A nanobody against a RelE/ParE family toxin

A surface that mixes greasy side chains with charges of both signs poses a difficult chemical problem. A binder must cover the nonpolar parts closely while leaving each charged group either paired or in water. The site here was such a surface, on a type II toxin-antitoxin system RelE/ParE family toxin from the Rhizobium/Agrobacterium group. All structures and binding effects below were model predictions, and experiments might show otherwise.

Target sequence: MKKVRVSTMAADYIRSERGYLTKFSIAAARELSRKLRNAQMLLRRHPEAGKVKPGSGGVRVLIVPPYVIEYEVHPDEIMILVIRHGRQEERHEEDEDWFED

Starting nanobody: QVQLQESGGGLVQAGGSLRLSCAGSGRTSDLYIMAWFRQAPGKEREFVSSIFLFFNITVYRDSVKGRFTIARDNAANAVYLQMNSLKPEDTAVYYCAAKDLPTRRSYWGQGTQVTVSS

Here is the predicted structure of the unmutated complex.
């Protein structure tokens, strides 16, 4: 089975998302980690589970709702390039935080 | 933009039950948390319950645990709050709220009155 490597950009995204979810529920943050771990195991078993992104030179896209994983399949490894939301928009930092304090 | 519409409020005797519903319209596909808050006259708005739509994780205020249940209704693109064993202390305006995952923006409904008589 191929190793799965995670880019710095994707690792930073995961860290940020876990931090945000933890503000609402530790269980939710753990579920994020579980979903992403299961996705990595799927890619090790089935490197071509994601669809090829047209015009990308071989980048594949795996949907793990609400997230999208963009990755490449190399001879010895799977490289996760980007993890993002399905819809990309600028974050609204001034919004009310429900669980302040 | 997302609009939220609450329904199901009313008058009920102590010990009774009500089901509140919150229907979302607009761009609802990226909502990741939906929640109920309540506000009694002269008091601050307080958290009641929330559900993480993609994780099926629920959170409850301690005073409502075991009495209230939040759940998703995919058929109506809605979330509901089943309120059992109601007490006069549960009397409040109940608000539906939602957060958009990509933007982390919050949306609020206009509220529905729940009155529990003793």
């Amino acid at each position: 089975m191929k190793k799965v490597r995670v880019s710095t950009m994707a690792a930073d995204y995961i860290r940020s998302e876990r931090g945000y979810l933890t503000k609402f529920s530790i269980a939710a943050a753990r579920e994020l980690s579980r979903k992403l771990r299961n996705a990595q195991m799927l890619l090790r078993r089935h490197p071509e589970a994601g669809k090829v992104k047209p015009g990308s030179g071989g980048v594949r896209v795996l949907i793990v709702p609400p997230y999208v994983i963009e990755y490449e399949v190399h001879p010895d490894e799977i490289m996760i390039l980007v993890i993002r939301h399905g819809r990309q928009e600028e974050r609204h930092e001034e919004d009310e935080d429900w669980f302040e304090d | 933009q997302v609009q939220l519409q609450e329904s199901g409020g009313g008058l009920v005797q102590a010990g009774g039950s009500l089901r509140l519903s919150c229907a979302g319209s607009g761009r609802t596909s990226d909502l990741y948390i939906m929640a109920w808050f309540r506000q009694a006259p002269g008091k601050e708005r307080e958290f009641v319950s929330s559900i993480f739509l993609f994780f099926n994780i629920t959170v409850y205020r301690d005073s409502v645990k075991g009495r209230f249940t939040i759940a998703r209704d995919n058929a109506a693109n809605a979330v509901y709050l089943q309120m059992n064993s109601l007490k006069p202390e549960d009397t409040a305006v109940y608000y539906c709220a939602a957060k958009d995952l990509p933007t982390r923006r919050s949306y609020w409904g206009q509220g529905t009155q729940v009155t529990v008589s003793s």

Residues were numbered sequentially along each chain, without an antibody numbering scheme. At the start, the nanobody's CDR2 loop lay against the target's helical residues from Leu21 to Lys35, while CDR1 and CDR3 reached the target's Tyr20, Phe24 and Arg87. Trp98, in the toxin's acidic tail, rested against CDR3, CDR1 and the framework. Each round made substitutions in the baseline, the best nanobody so far, and was compared with it.

Round 1 made Lys99Trp in CDR3. The lysine had packed against the target's Phe24 and Trp98 and hydrogen-bonded to the backbone of its Glu96. Predicted affinity was much lower, and the variant was dropped. No reliable binding geometry emerged. A rigid double ring may have been too bulky for a space occupied by a slender chain.

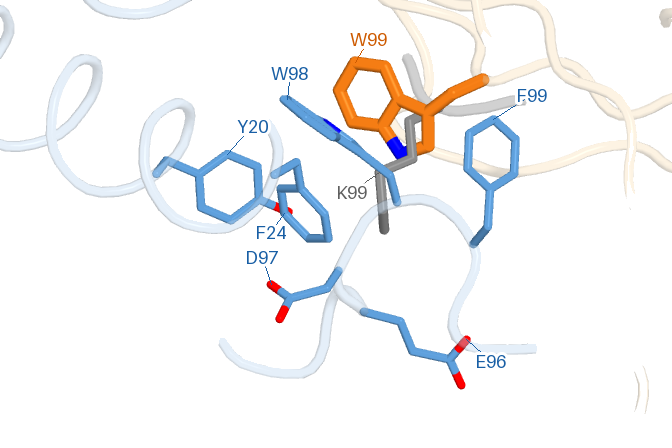
Lys99Trp near the target's Tyr20, Phe24 and Trp98, with the old side chain in gray, the new one in orange and target residues in blue. Throughout, dashed lines are the polar contacts of just the one model drawn; the description keeps to bonds found in a majority of the models.

Round 2 tried Lys99Asp, replacing the same lysine between the target's Phe24 and Trp98. This too gave much lower predicted affinity, with no dependable model of the complex. A short carboxylate probably suited neither the aromatic rings nor the acidic tail nearby.

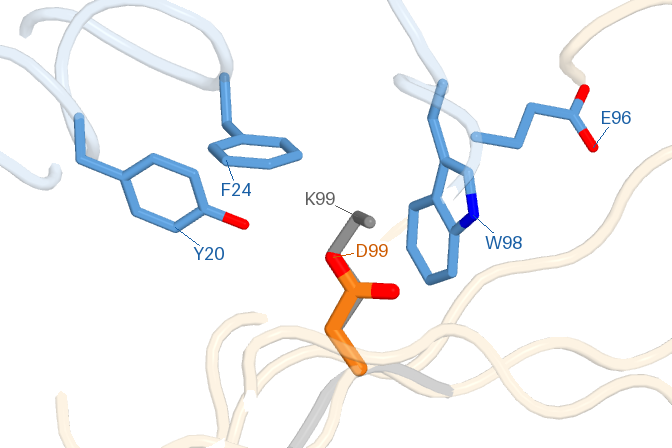
Lys99Asp laid onto the baseline pose, beside the target's Phe24, Glu96 and Trp98.

In round 3, Arg104Val altered a CDR3 residue that formed a salt bridge with the target's Glu17 and packed on its Tyr20 and Arg91, the latter a like charge. Predicted affinity fell steeply. The variant could not be placed with confidence, but valine has neither the charge to pair with the glutamate nor the length to lie along the tyrosine, a likely explanation.

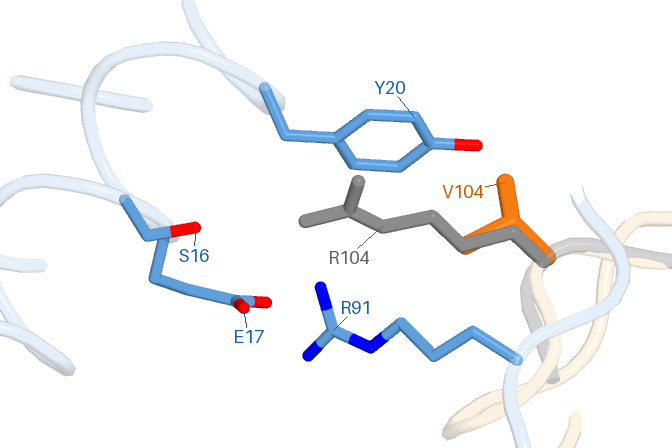
Arg104Val laid onto the baseline pose, with the target's Glu17, Tyr20 and Arg91.

Round 4 introduced Ser106Leu in CDR3, where the serine touched the target's Trp98 and hydrogen-bonded to it. The result was lower predicted affinity and an uncertain pose. Leucine cannot make a side-chain hydrogen bond, and it may also have crowded the tryptophan.

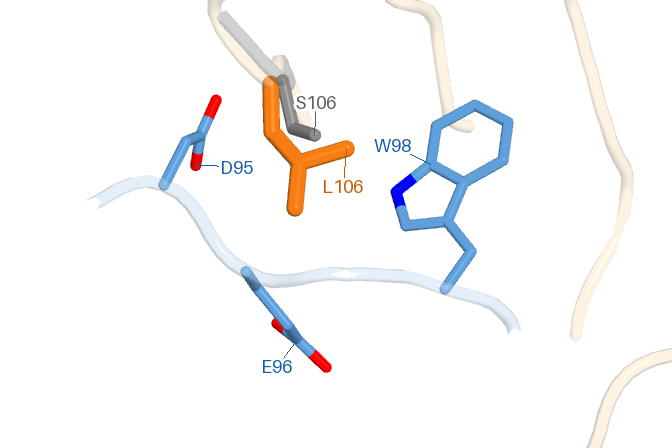
Ser106Leu laid onto the baseline pose, near the target's Asp95, Glu96 and Trp98.

Round 5 combined Arg27Lys, Phe52Asn and Arg104Asp. In CDR1, Arg27 had paired with the target's Glu89 and lain against its Arg87. In CDR2, Phe52 had covered the target's Leu21, Phe24, Ser25 and Ala28, while the nanobody's Arg104 held the bridge to Glu17. Predicted affinity was far lower, and no trustworthy pose was found. Losing a nonpolar ring and facing a glutamate with an aspartate were both plausible causes, though their effects could not be separated.

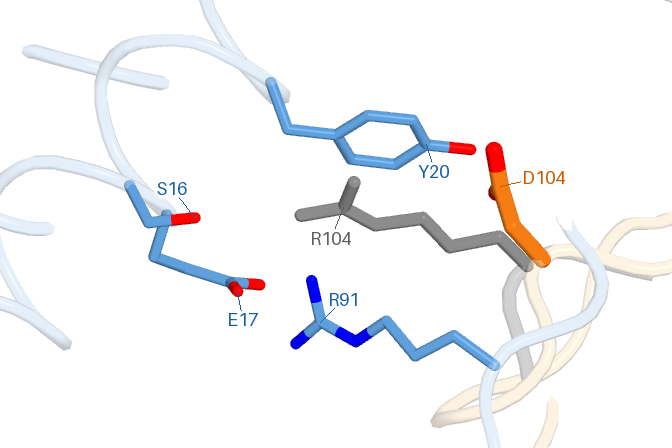
Arg104Asp laid onto the baseline pose, with the target's Glu17, Tyr20 and Arg91.

Round 6 made Val59Thr in CDR2, where the valine only grazed the target's Phe24 and Ser25. Predicted affinity was higher, and this variant became the baseline. The threonine merely brushed Ser25, but contacts with the toxin's tail shifted. The target's Phe99 left the nanobody's Phe47 for its Phe37 and Trp108, the nanobody's Lys99 bonded to the backbone of the target's Asp97, and its Ser106 lost a hydrogen bond to the target's Trp98. A hydroxyl may have suited this exposed edge better than a methyl group, but the local contacts did not explain the gain.

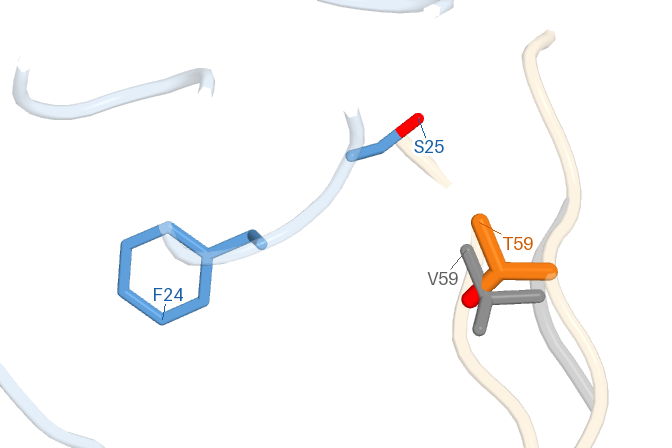
Val59Thr beside the target's Phe24 and Ser25.

Round 7 brought together Asp30Glu, Asp100Gly and Ser106Gly. Both aspartates, in CDR1 and CDR3 respectively, had formed salt bridges with the target's Arg87, and the serine lay against the target's Trp98, bonding to its backbone in this baseline. A large drop in predicted affinity followed, with no settled pose. One bridging group had been removed and the other lengthened, and two glycines may have loosened CDR3.

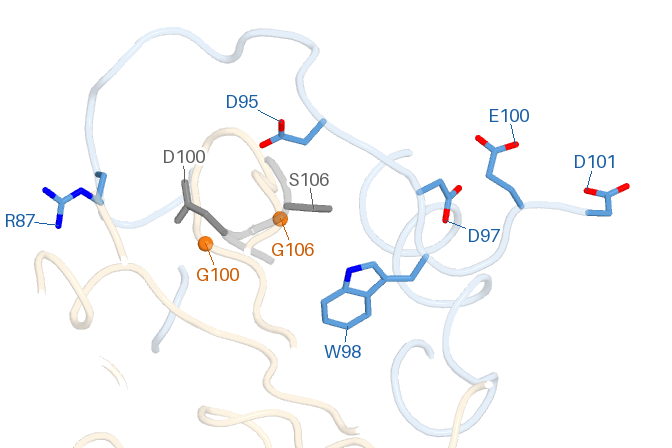
Asp100Gly and Ser106Gly with the target's Arg87, Asp97 and Trp98.

In round 8 the substitutions were Phe55Pro, Pro102Thr and Thr103Ala. Phe55 in CDR2 had packed against the target's Leu21, Ala28, Glu31, Leu32, Lys35 and Tyr67. In CDR3, Pro102 touched the target's His85 and Arg87 and made a backbone hydrogen bond to its Arg91, while Thr103 skimmed its Glu89. Predicted affinity was much lower, and the complex could not be modelled reliably. The loss of the widely engaged phenylalanine was a reasonable suspect, though it was not isolated.

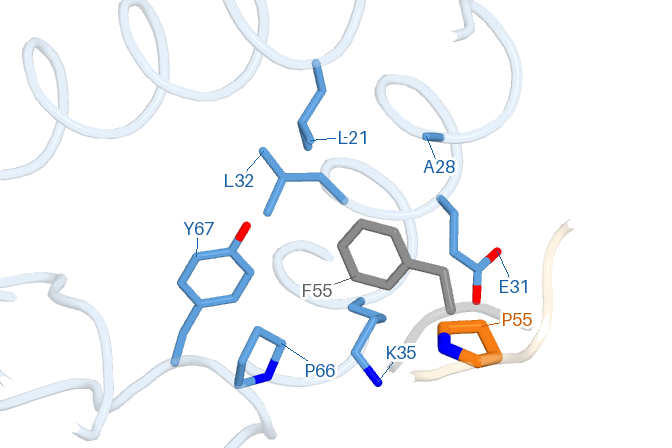
Phe55Pro laid onto the baseline pose, among the target's Leu21, Ala28, Glu31, Lys35 and Tyr67.

Round 9 changed CDR3 with Lys99Ile, Leu101Gly and Pro102Ala. The lysine had touched the target's Phe24, Trp98 and Asp97 backbone, the leucine had only light contact with its His85 and Arg91, and the proline met its His85, Arg87 and Arg91. Predicted affinity was much higher, so all three were carried into the new baseline.

Ile99 now packed on the target's Phe24 and Ala102 on its His85, which Gly101 just grazed. Elsewhere, the nanobody's Tyr32 gained a hydrogen bond to the target's Glu17, and its Phe55 and Ile57 reached the target's Pro66 and Ala28, respectively. The framework contacts with the target's Phe99 disappeared. A compact hydrocarbon beside the target's Phe24 and a trimmer loop may have let the nanobody sit more closely on the helical surface, but no single substitution could be credited.

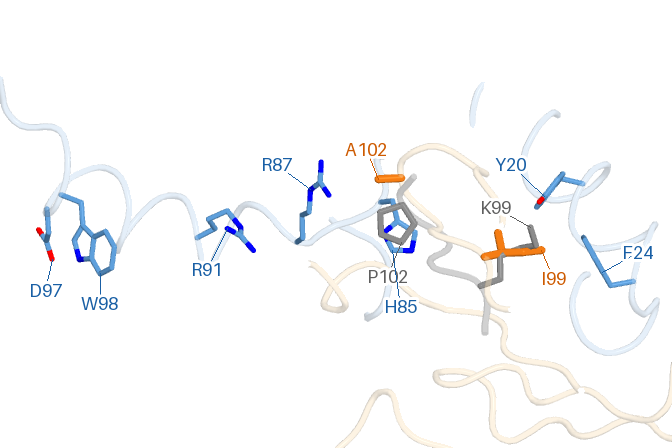
Lys99Ile and Pro102Ala with the target's Tyr20, Phe24, His85 and Arg87.

Round 10 tested Phe55Leu alone. The ring had been touching the target's Leu21, Ala28, Glu31, Lys35, Pro66 and Tyr67. Predicted affinity came out lower, and the phenylalanine was retained. Leucine reached only Ala28 and Glu31, and new contacts from the nanobody's Ala102 and Thr103 to the target's Arg87, Arg91 and His92 evidently did not compensate. The position seemed to need the breadth of a ring as well as nonpolar character.

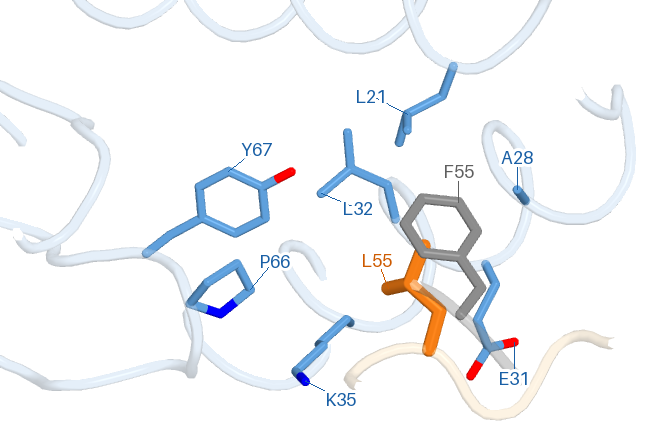
Phe55Leu among the target's Leu21, Ala28, Glu31, Lys35, Pro66 and Tyr67.

Round 11 made Phe54Tyr in CDR2, where the ring lay on the target's Pro65 and Pro66. Predicted affinity was essentially unchanged, and the baseline stood. Tyrosine kept both contacts, although the neighboring Phe55 lost touch with the target's Pro66. Aromatic faces pack well on proline rings, and the added hydroxyl apparently contributed little.

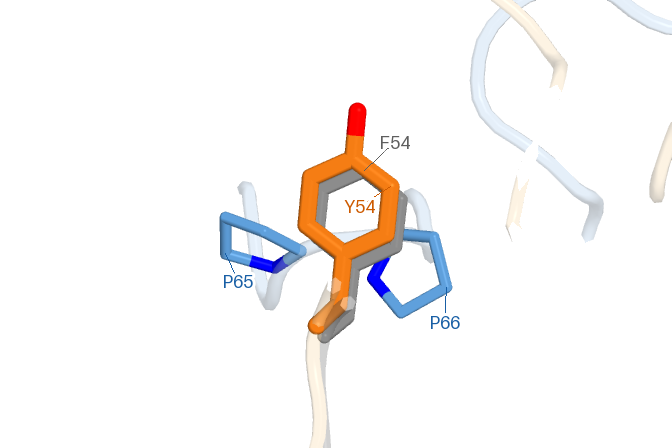
Phe54Tyr against the target's Pro65 and Pro66, with the old nanobody laid onto the new pose.

Round 12 replaced three CDR2 rings through Phe52Ile, Phe54Trp and Phe55Ile. These had covered, in turn, the target's patch around Phe24, its two prolines, and its surface between Leu21 and Tyr67. The combination had lower predicted affinity. Trp54 reached the target's Glu31, Leu32, Lys35, Pro66 and Tyr67, but Ile52 only brushed its Phe24 and Ala28. Ile55 touched Glu31 alone, a target contact that the nanobody's Ile57 lost. One larger ring seemingly could not replace the coverage surrendered by two others.

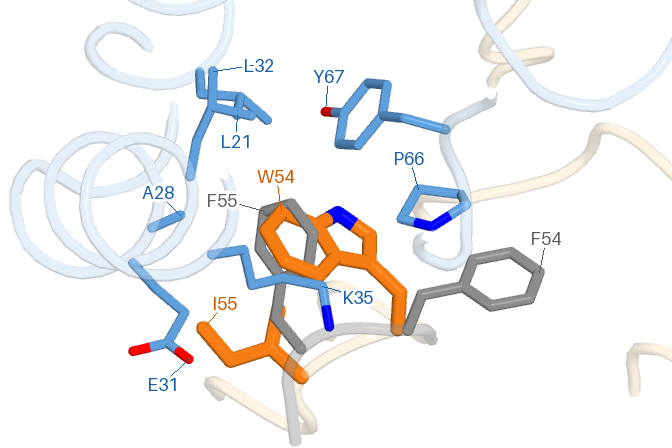
Phe54Trp and Phe55Ile with the target's Glu31, Leu32, Lys35, Pro66 and Tyr67.

Round 13 combined Phe55Asn, Ile99Phe and Arg104Glu. The phenylalanine had made its broad CDR2 contact, and the isoleucine rested on the target's Phe24. The arginine hydrogen-bonded to the target's Ser16, paired with its Glu17 and packed on its Tyr20. Predicted affinity dropped sharply, leaving no credible pose. Each change resembled an earlier unfavorable one: ring loss at nanobody position 55, a bulky ring at 99 and charge reversal at 104. Any of them could have contributed.

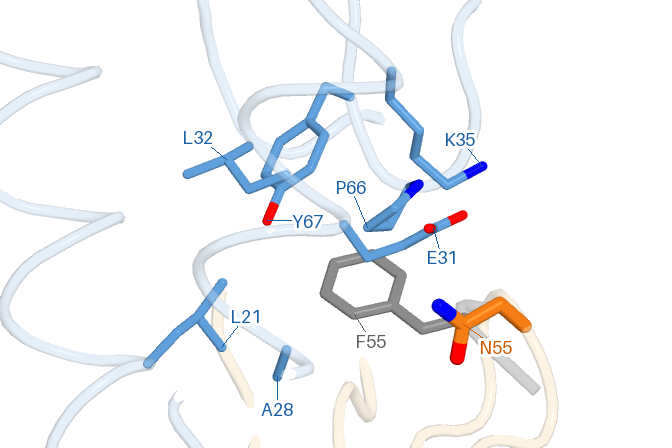
Phe55Asn laid onto the baseline pose, near the target's Leu21, Ala28, Glu31 and Tyr67.

Round 14 introduced Asp30Tyr, Thr59Asn and Ile99Met. The aspartate had touched the target's His85 and formed a salt bridge with its Arg87, the threonine skimmed its Ser25, and the isoleucine met its Phe24. For this variant, predicted affinity was far lower. Tyr30 lay on the target's Arg87, as Ala102 now did, but without a salt bridge. Asn59 still grazed the target's Ser25, while Met99 exchanged the target's Phe24 for its Tyr20 and Trp98. The lost ion pair and the shifted packing were both likely costs.

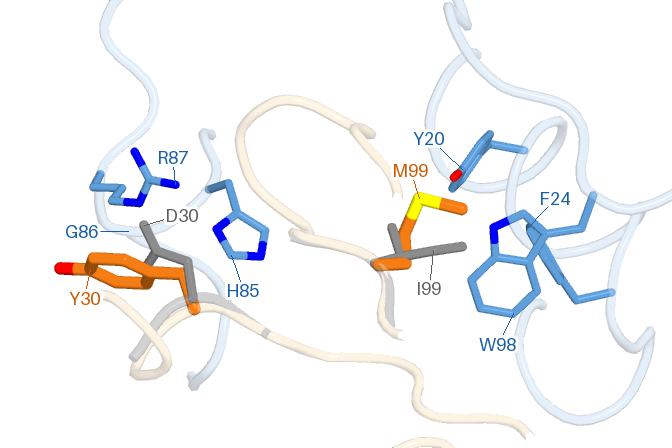
Asp30Tyr and Ile99Met with the target's Tyr20, Phe24, His85, Arg87 and Trp98, the old nanobody laid onto the new pose.

In round 15, Arg27Tyr, Ala102His and Arg104Met were made together. Arg27 had lain against the target's Arg87 and Arg91, Ala102 against its His85, and Arg104 against its Ser16, Glu17 and Tyr20. Much lower predicted affinity resulted, and the binding geometry was unresolved. Methionine offers length without charge, so the outcome was consistent with a need for the bridge to the target's Glu17, though the two new rings may also have fitted poorly.

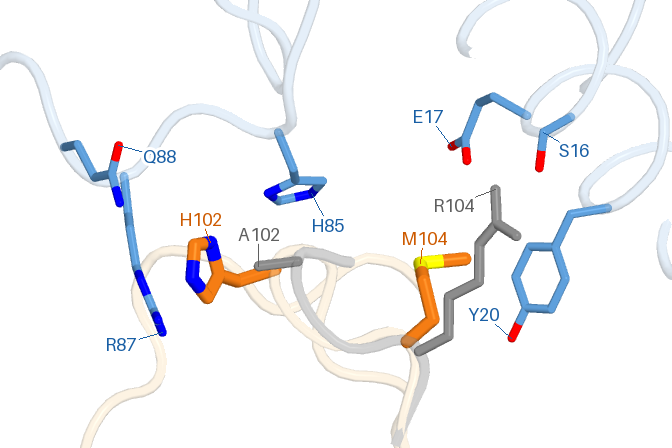
Ala102His and Arg104Met laid onto the baseline pose, with the target's Glu17, Tyr20, His85 and Arg87.

Round 16 made Asn56Arg, Ile99Pro and Ala102Gly. The CDR2 asparagine had no persistent contact with the target, whereas the isoleucine and alanine touched its Phe24 and His85. Predicted affinity was greatly reduced, with no convincing pose. Proline restricts a backbone and glycine frees it, so the pair may have reshaped CDR3 as well as weakening two contacts.

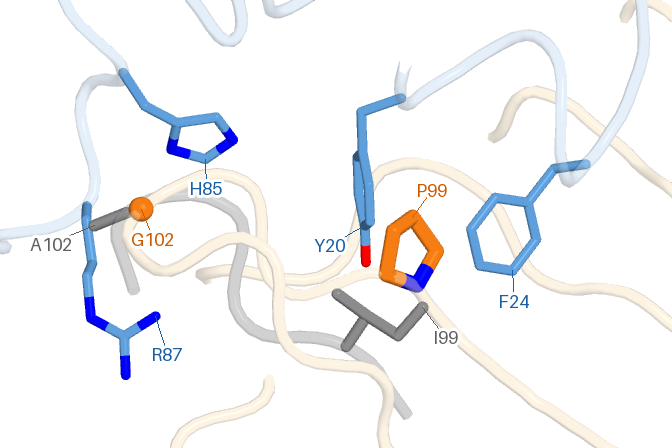
Ile99Pro and Ala102Gly near the target's Tyr20, Phe24, His85 and Arg87.

Round 17 made Ala35Met in CDR1. The alanine had touched the target's Trp98 in the starting design but had no lasting contact in this baseline. Predicted affinity rose, and the methionine joined the baseline. It packed on the target's Phe24, suggesting that a long, flexible, nonpolar chain filled space beside the ring that a methyl group could not reach.

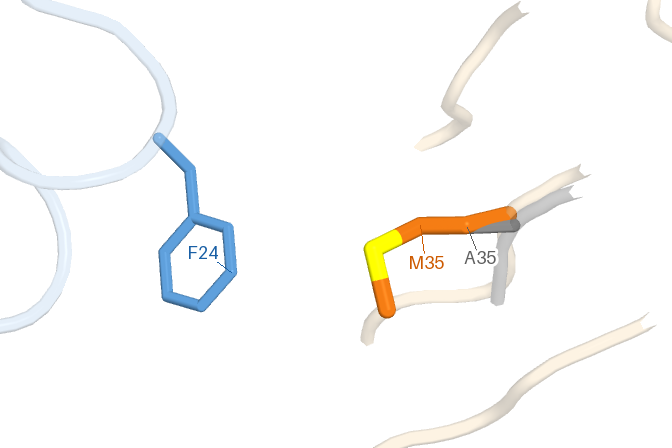
Ala35Met beside the target's Phe24.

Round 18 tested Arg27Leu, at a residue whose only remaining interaction was its proximity to the like-charged Arg87 of the target. Predicted affinity was lower, so the arginine stayed. Leucine made no steady contact. The nanobody's Asp30 gained a salt bridge to the target's Arg91 and its Tyr32 packed on the target's Tyr20, but Met35 lost the target's Phe24. That loss may have mattered, although the contacts gave no clear explanation.

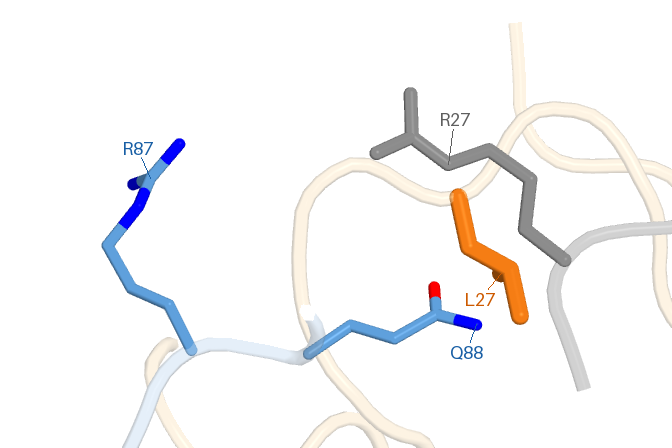
Arg27Leu near the target's Arg87 and Gln88.

Round 19 combined Tyr32Ile, Thr59Ser and Thr103Asp. The CDR1 tyrosine had hydrogen-bonded to the target's Glu17 and packed on its Leu21 and His85. Thr59 lightly touched the target's Ser25, and Thr103 had no regular partner. Predicted affinity was much lower. Ile32 touched only the target's Pro66, while Ser59 and Asp103 made no steady contact. The nanobody's Met35, Phe52 and Phe55 also lost the target's Phe24, Leu21 and Pro66, respectively. The tyrosine may have helped seat the whole interface, but it was not changed alone.

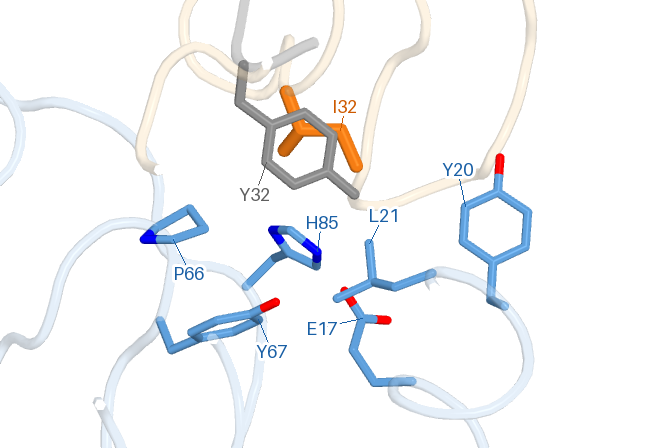
Tyr32Ile with the target's Glu17, Leu21, Pro66 and His85.

The best design overall was therefore that of round 17, carrying Ala35Met, Val59Thr, Lys99Ile, Leu101Gly and Pro102Ala. Its predicted affinity was much higher than that of the starting nanobody, and its interface was modelled with confidence.

Final nanobody: QVQLQESGGGLVQAGGSLRLSCAGSGRTSDLYIMMWFRQAPGKEREFVSSIFLFFNITTYRDSVKGRFTIARDNAANAVYLQMNSLKPEDTAVYYCAAIDGATRRSYWGQGTQVTVSS

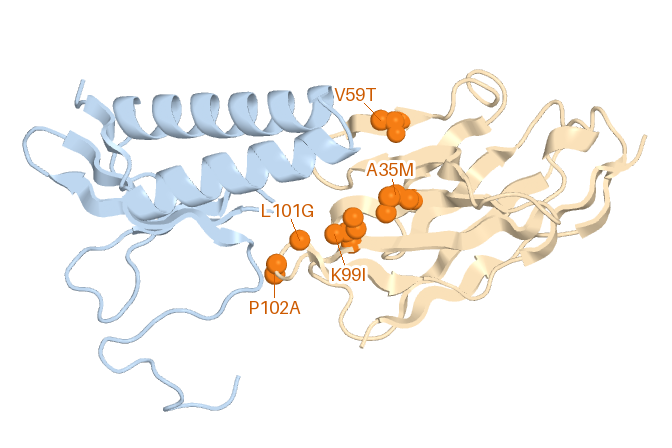
The whole final complex, with the target in pale blue, the nanobody in pale orange and the side chains that differ from the start as orange spheres.

The predictions favored close nonpolar coverage of the target's helical surface, and the best design no longer relied on the tail's Trp98 and Phe99. The nanobody's Ile33, Met35, Phe52 and Ile99 surrounded the target's Phe24. Its Phe55 spanned the surface from the target's Leu21 to Tyr67, with Ile57 alongside, and either phenylalanine or tyrosine served at position 54 against the two prolines. Around this core, the models favored complementary polar groups on the nanobody: Arg104 and Tyr32 facing the target's Glu17, and Asp30 facing its Arg87. Small residues at nanobody positions 101 and 102 accompanied the largest gain, threonine was preferred to valine at 59, and arginine to leucine at 27.

The predictions argued against smaller side chains at nanobody position 55, tryptophan or aspartate at 99, and removal of the positive charge at 104. Replacing Asp30, Tyr32 or Phe52 also looked unfavorable, though that evidence came only from combined substitutions.